Mutating a nanobody against a RES domain protein

The target is a RES domain-containing protein from Gammaproteobacteria: MICYRIAPKKHNDISSALTGLGGLYAMGRWHFIGKPVVYTASSRSLAMLERLVNDTTDILSTNLSVTTIQIPDDLRIKRLVASELPIAWDDHPYINDTQAIGSHWLNSLESAVLQVPSSLCHDEYNFLINPAHPDCNQIKCIDSKDFFYPNRLAIKL

The starting binder is a nanobody (VHH): EVQLVESGGGLVQPGGSLRLSCAASGRIFGLDGMGWFRQAPGQEREFVALIKAKDDFTDYSDSAKGRFTISRDNAKNTVYLQMNSLKPEDTGVYFCAAMLPGLQDDTYWGQGTQVTVSS

The site includes a hydrophobic patch of target Tyr25, Met27, Phe32 and Ile33, covered mainly by the nanobody's framework and CDR2 loop. CDR2 also reaches target Pro93, Tyr94, Asn96 and Gln99, while CDR3 extends toward target Arg5, Tyr39 and Asp55.

All structures here are computer models, and every effect on binding is predicted from them, not measured. Each design mutates the template, meaning the best binder so far. Numbering runs sequentially along each chain and follows no antibody scheme.

1. Problem: The binder gets valine in place of Lys52, leucine in place of Lys54, arginine in place of Leu103 and valine in place of Gln104. Lys52 touches target Met27, Tyr94, Asn96 and Gln99; Lys54, target Pro93; Leu103, target Asp55; and Gln104, target Gly22 and Tyr39. How does binding compare with the template's? Solution: It is predicted to be far worse. No reliable binding arrangement emerges. Losing Lys52's hydrogen bonds may matter, but the four mutations cannot be separated.

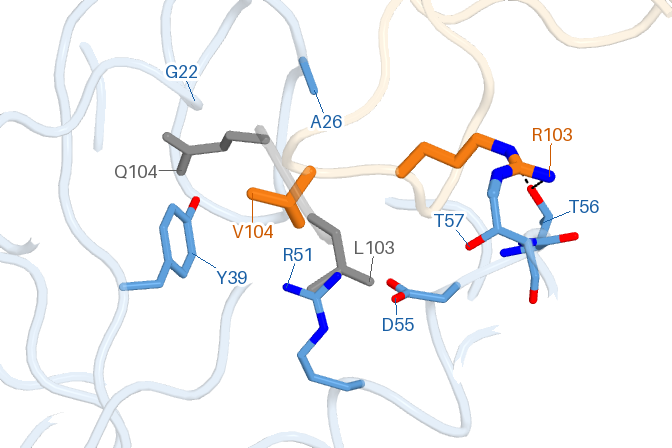
Valine in place of Gln104 and arginine in place of Leu103, with old side chains gray, new ones orange, and target residues including Tyr39 and Asp55 blue. Here and below, any dashes link polar atoms that lie close in one sampled model; the text counts only contacts that most of the models share.

2. Problem: Binder Gln104 rests against target Gly22 and Tyr39. In the model, does asparagine in place of Gln104 tighten or loosen the complex? Solution: Neither; it fares about the same. The shorter amide only grazes target Pro8, Arg51 and Asp55. New contacts may compensate: binder Arg27 meets target Thr56, and binder Asp105 meets target Gly22.

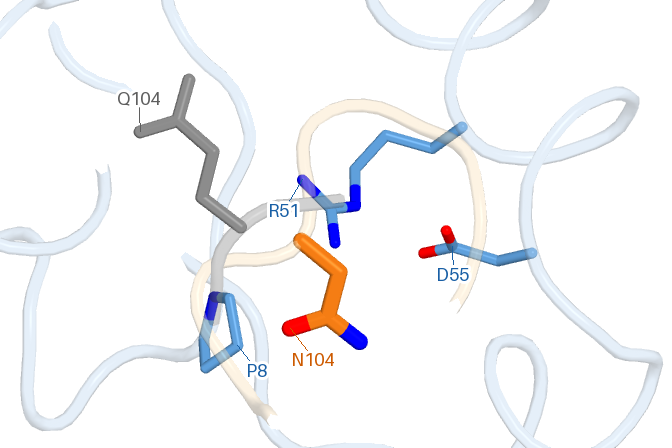
Asparagine in place of Gln104 near target Pro8, Arg51 and Asp55, with the old binder overlaid on the new pose.

3. Problem: Next come asparagine in place of Arg27, which brushes target Thr56, and glutamate in place of Gln104, which contacts target Gly22 and Tyr39. Harmful or helpful? Solution: Neither, by prediction. Asn27 makes no lasting contact, while Glu104 forms a salt bridge with target Arg5. The cost of pulling water from these charges may offset their attraction.

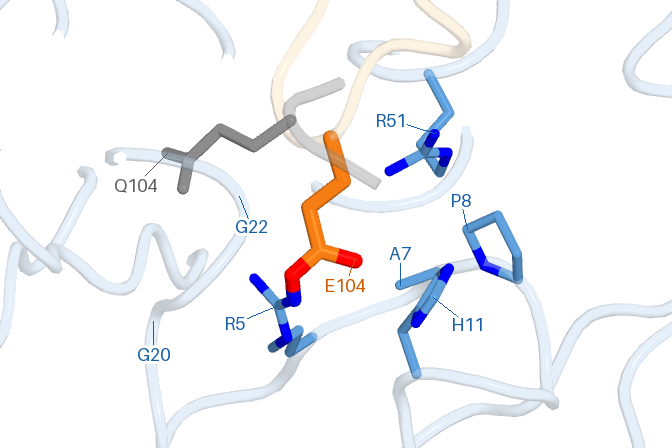
Glutamate in place of Gln104, near target Arg5, Gly22 and Arg51.

4. Problem: Binder Gly102 hydrogen-bonds through its backbone to target Tyr94. Does serine in place of Gly102 improve binding, or is it a liability? Solution: It is predicted to be neutral. Serine only skims target Asn54 and Tyr94, suggesting that the original bond is dispensable.

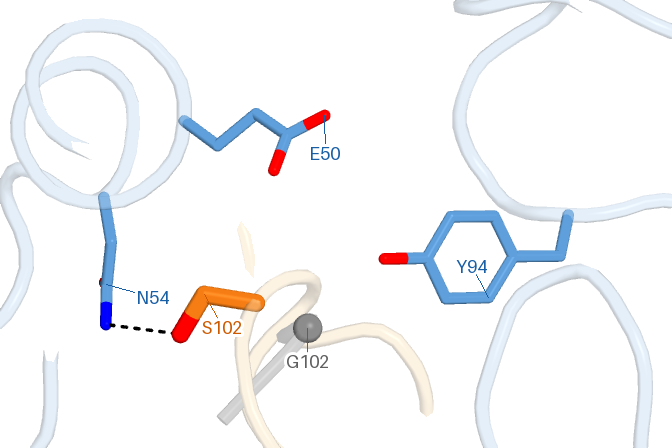
Serine in place of Gly102, near target Glu50, Asn54 and Tyr94.

5. Problem: Binder Lys52 lies against target Met27 and hydrogen-bonds to the target's Asn96, Gln99 and Tyr94 backbone. With threonine in place of Lys52, how does the binder compare? Solution: It is predicted to bind far worse, and the model cannot place it reliably. Threonine is probably too short to reach the polar groups that lysine's amine ties together.

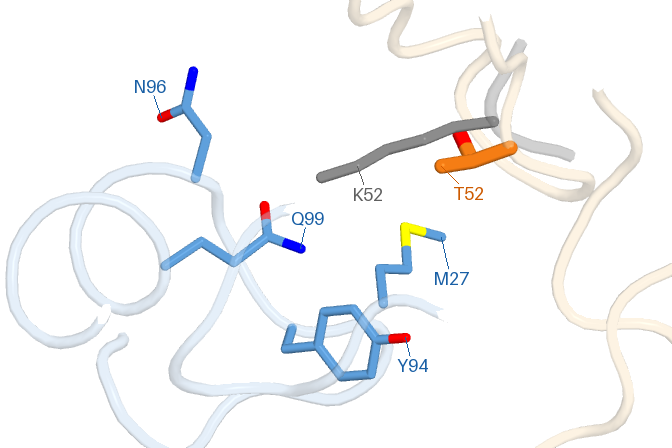
Threonine in place of Lys52, with target Met27, Tyr94, Asn96 and Gln99.

6. Problem: This design has proline in place of Leu50, alanine in place of Phe57, serine in place of Asp59 and glycine in place of Leu103. Leu50 contacts target Met27 and Ile33; Phe57, target Phe32 and Asn96; Asp59, faintly, target Phe32 and Ile33; and Leu103, target Asp55. Does the modelled complex tighten or loosen? Solution: It loosens greatly, leaving no dependable pose. Lost hydrophobic surface or a strand distorted by proline could be responsible.

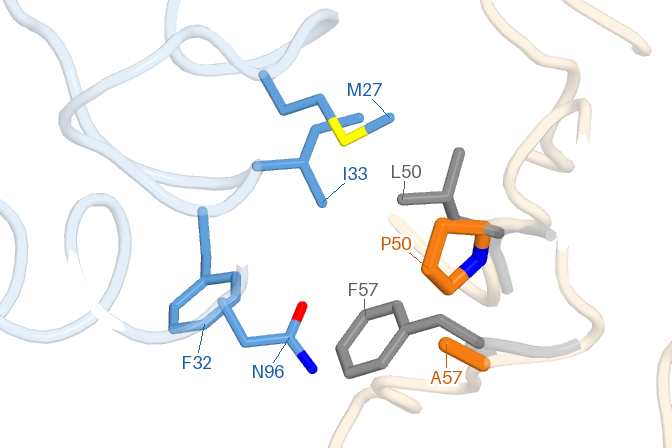
Proline in place of Leu50 and alanine in place of Phe57, overlaid on the earlier pose beside target Met27, Phe32, Ile33 and Asn96.

7. Problem: The mutations are arginine in place of Gly33, which grazes target Met27, and proline in place of Asp59, which grazes target Phe32 and Ile33. Harmful or helpful? Solution: Very harmful, the prediction suggests. The binder finds no convincing position. Arginine may crowd the interface, or proline may disturb the backbone.

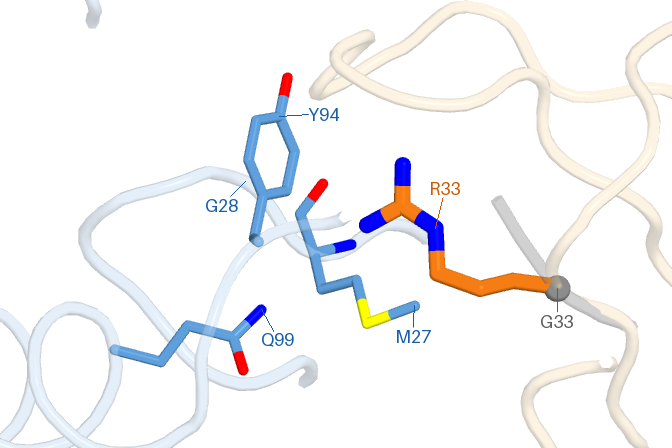
Arginine in place of Gly33, overlaid on the earlier pose near target Met27, Tyr94 and Gln99.

8. Problem: Binder Phe57 leans on target Phe32 and Asn96. Is leucine in place of Phe57 an improvement or a liability? Solution: Neither, in the model. Leucine hardly reaches target Asn96, and binder Asp32 gains a hydrogen bond to target His92. The aromatic ring seems inessential.

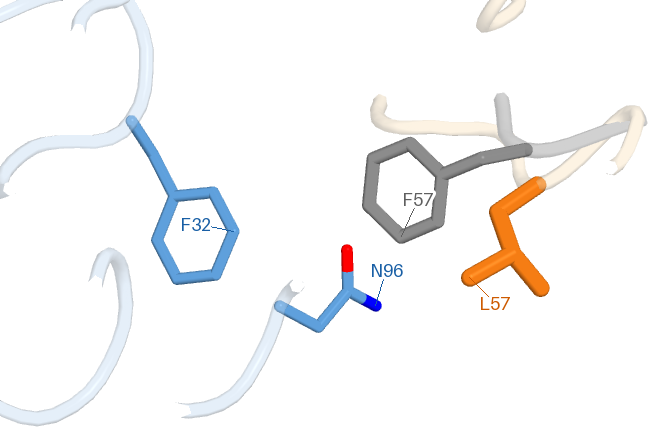
Leucine in place of Phe57, beside target Phe32 and Asn96.

9. Problem: Binder Phe29, in CDR1, has no consistent target contact. With tyrosine in place of Phe29, how does binding compare? Solution: Predicted binding is comparable. Tyrosine finds no target partner either. Binder Asp32 again bonds to target His92, without evident benefit.

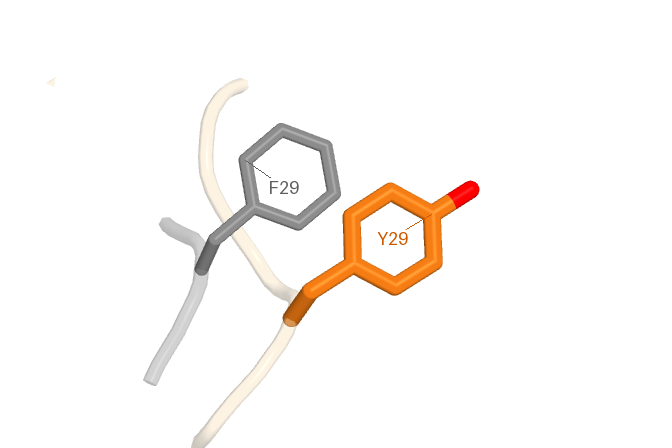
Tyrosine in place of Phe29, with no target residue close enough to draw.

10. Problem: The template, still the starting binder, gets serine in place of Gly30, which has no regular target partner, and arginine in place of Lys54, which touches target Pro93. Does the modelled complex tighten or loosen? Solution: It tightens, and this design becomes the template. Arg54 forms a salt bridge with target Asp91, hydrogen-bonds to the target's Pro93 backbone and lies against target Pro93 and Ile95. Binder Asp32 also bonds to target His92. Ser30 stays unengaged, so arginine's broad, charged tip is the likelier cause, though it is not tested alone.

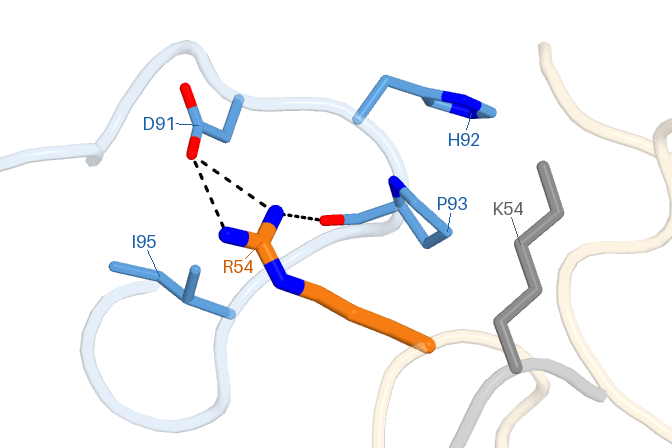
Arginine in place of Lys54, with target Asp91, His92, Pro93 and Ile95.

11. Problem: This design pairs threonine in place of Lys52 with methionine in place of Pro101. Lys52 engages target Met27, Tyr94, Asn96 and Gln99, and Pro101 now touches target Asn54 and His92. Harmful or helpful? Solution: Severely harmful by prediction, with no trustworthy pose. Thr52 could explain this, given design 5, so methionine's effect remains unknown.

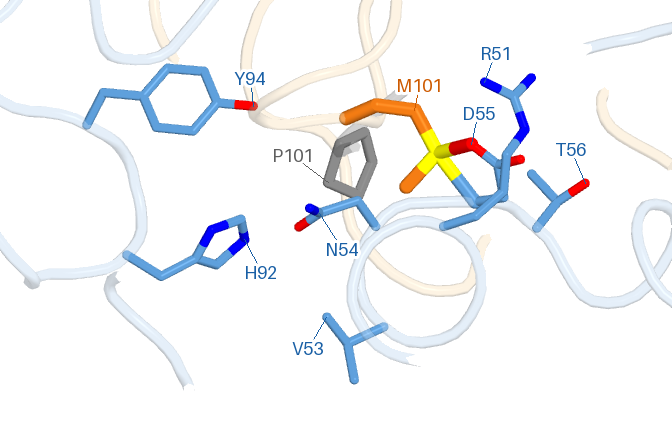
Methionine in place of Pro101, near target Asn54, His92 and Tyr94.

12. Problem: The binder takes leucine in place of Phe57, serine in place of Asp106, tyrosine in place of Thr107 and asparagine in place of Tyr108. Phe57 touches target Asn96, Asp106 forms a salt bridge with target Arg51, Thr107 brushes target Tyr25 and Ala26, and binder Tyr108 has no steady partner. Improvement or liability? Solution: A predicted liability. Tyr107 settles against target Tyr25 and Ala26, and the binder's Glu1 backbone bonds to target Asp58, but Leu57 and Ser106 barely reach the old partners. The salt bridge disappears, as do bonds from binder Asp32 to target His92 and binder Lys52 to target Tyr94. Together, the losses may outweigh the gains.

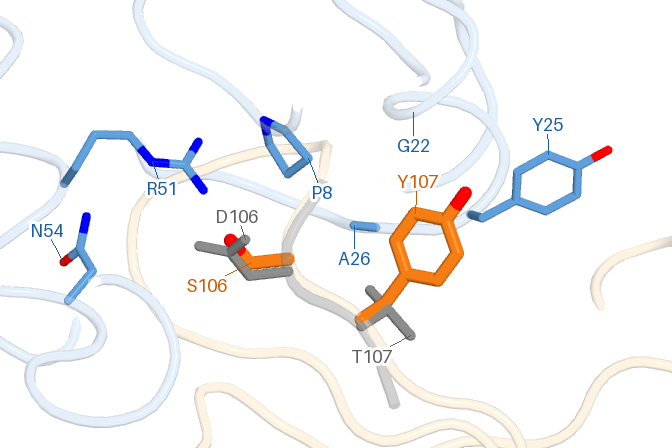
Tyrosine in place of Thr107 and serine in place of Asp106, near target Tyr25, Ala26 and Arg51.

13. Problem: Here we have threonine in place of Ser30, which lacks a stable contact, and valine in place of Leu100, which touches target Thr56. How does the binder compare? Solution: It is expected to bind comparably. Thr30 remains unengaged and Val100 just brushes target Asn54, suggesting that leucine's contact contributes little.

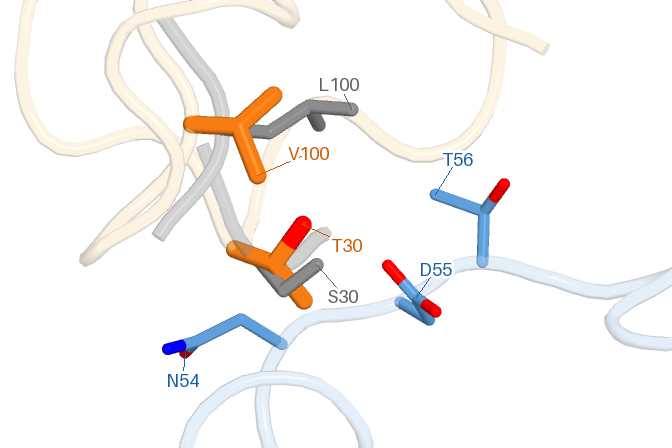
Valine in place of Leu100 and threonine in place of Ser30, with target Asn54, Asp55 and Thr56.

14. Problem: Binder Asp105 forms a salt bridge with target Arg5. Does glycine in place of Asp105 tighten or loosen the modelled complex? Solution: It tightens the complex, and this design becomes the template. Binder Gly105 and Leu103 make backbone-to-backbone hydrogen bonds with target Met27 and Arg29, respectively. Binder Pro101 leaves target Asn54 and His92, and binder Asp106 loses its bridge to target Arg51. Glycine's flexibility probably lets CDR3 fit the target's main chain well enough to repay those losses.

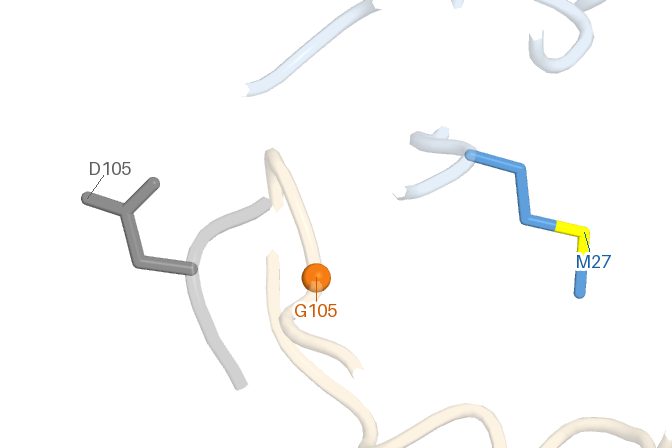
Glycine in place of Asp105 beside target Met27, with the old binder overlaid on the new pose.

15. Problem: The mutations are glycine in place of Asp56, which has no persistent contact, and alanine in place of Gln104. That glutamine now hydrogen-bonds to the target's Arg5 and Val37 backbone and rests on target His31 and Tyr39. Harmful or helpful? Solution: Harmful, by prediction. Ala104 only grazes target Arg5, Ala26 and Tyr39. Binder Pro101 regains target His92, but binder Leu103 and Gly105 lose their backbone bonds, suggesting a less securely seated loop.

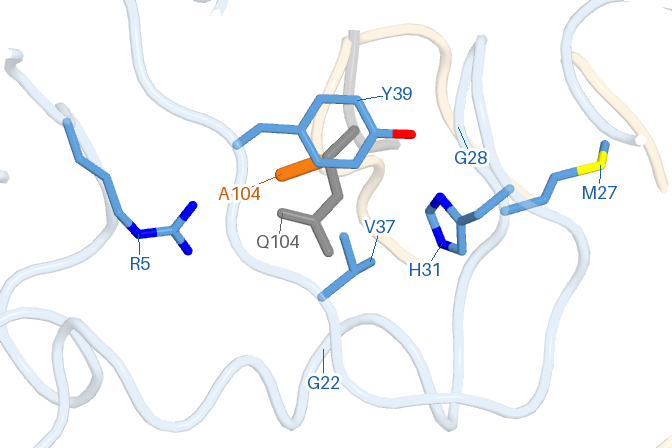
Alanine in place of Gln104, near target Arg5, His31, Val37 and Tyr39.

16. Problem: Now the only mutation is alanine in place of Gln104, the partner of target Arg5, His31, Val37 and Tyr39. Improvement or liability? Solution: A liability in the model. Alanine keeps only target Tyr39. Binder Gly105 loses its bond to target Met27, and binder Leu103 leaves target Glu50, although binder Pro101 and Tyr108 pick up target Asn54 and Asp58, respectively. Glutamine, replaceable in designs 2 and 3, seems to brace the loop in its newer arrangement.

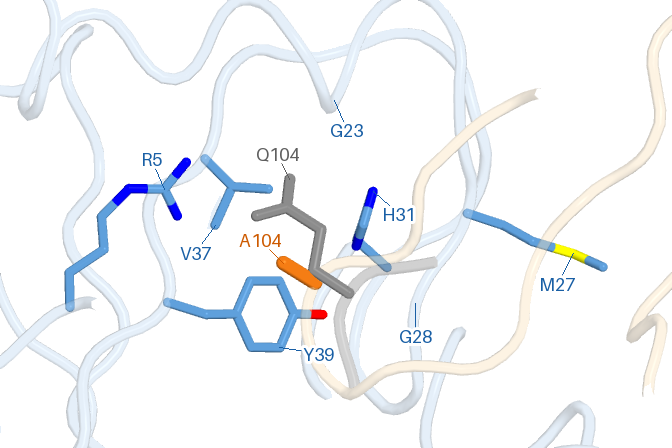
Alanine in place of Gln104, with target Arg5, Met27, His31 and Tyr39.

17. Problem: Binder Leu50 presses against target Met27. With glycine in place of Leu50, how does binding compare? Solution: It is predicted to be far worse. Gly50 holds no contact and the binder shifts, bringing its Phe47 onto target Gly34. Binder Arg54 loses its bonds to target Asp91 and Pro93, and binder Met99 leaves target Met27. Leucine's bulk probably positions the surrounding interface.

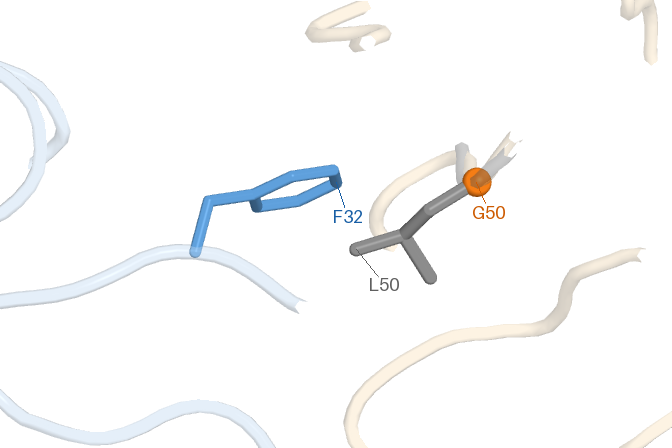
Glycine in place of Leu50 near target Phe32, with the old binder overlaid on the new pose.

18. Problem: This design combines isoleucine in place of Asp32, leucine in place of Ala53, alanine in place of Gln104 and isoleucine in place of Tyr108. Asp32 hydrogen-bonds to target His92, and Gln104 engages target Arg5, His31, Val37 and Tyr39; the other two lack steady contacts. Does the modelled complex tighten or loosen? Solution: It tightens, and all four mutations are kept. Ile32 nestles against target Met27, Pro93 and Tyr94, Ala104 touches target Tyr39, and binder Pro101 regains target His92. Binder Lys52 and Gly105 lose their bonds to the target backbone. Since Ala104 alone is unfavorable, and binder Leu53 and Ile108 stay unengaged, Ile32's hydrophobic packing is the most plausible explanation, though no design isolates it.

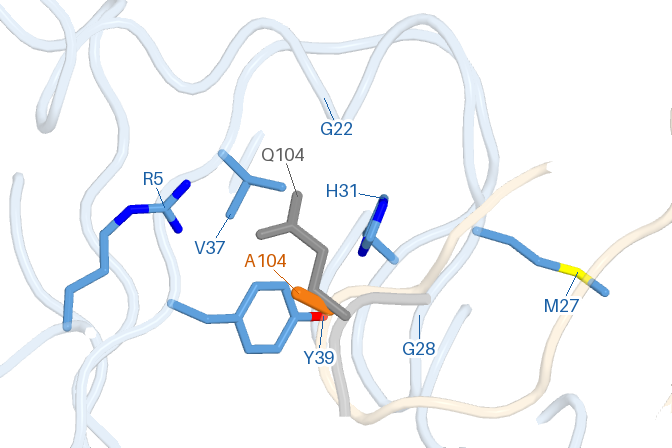
Alanine in place of Gln104, near target Arg5, Met27, Val37 and Tyr39.

Design 18 is the best overall, predicted to bind far better than the start. It carries Ser30, Ile32, Leu53, Arg54, Ala104, Gly105 and Ile108, and its interface is modelled with confidence.

Its sequence is: EVQLVESGGGLVQPGGSLRLSCAASGRIFSLIGMGWFRQAPGQEREFVALIKLRDDFTDYSDSAKGRFTISRDNAKNTVYLQMNSLKPEDTGVYFCAAMLPGLAGDTIWGQGTQVTVSS

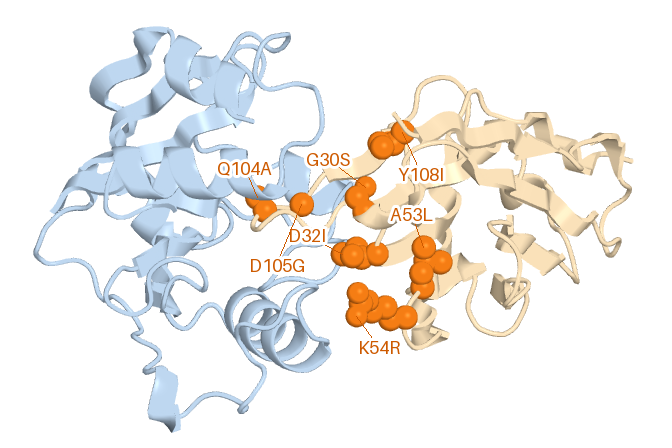
The whole final complex, with the target pale blue, the binder pale orange and side chains that differ from the start as orange spheres.

The predictions favor a binder that covers this target's hydrophobic patch with substantial nonpolar side chains. Binder Ile32, Leu50 and Met99 gather around target Met27, while binder Phe37, Phe47 and Trp109 cover target Tyr25 and Ile33. Beside the patch, they favor long, positively charged CDR2 residues: Lys52 to reach target Asn96 and Gln99, and probably Arg54 against target Pro93, although its salt bridge is absent from the final model.

In CDR3, backbone fit appears to matter more than charge pairing. With glycine at binder position 105, binder Leu103 bonds to the backbone of target Arg29 and ends up against target Tyr39, Glu50 and Asn126. Binder positions 29, 30, 57, 100 and 102 tolerate the conservative changes tried.

The models argue against shortening binder Lys52 to threonine, removing the Leu50 side chain, or trimming Gln104 to alanine by itself. Prolines at binder positions 50 and 59 and arginine at 33 also deserve caution, though they appear only alongside other mutations.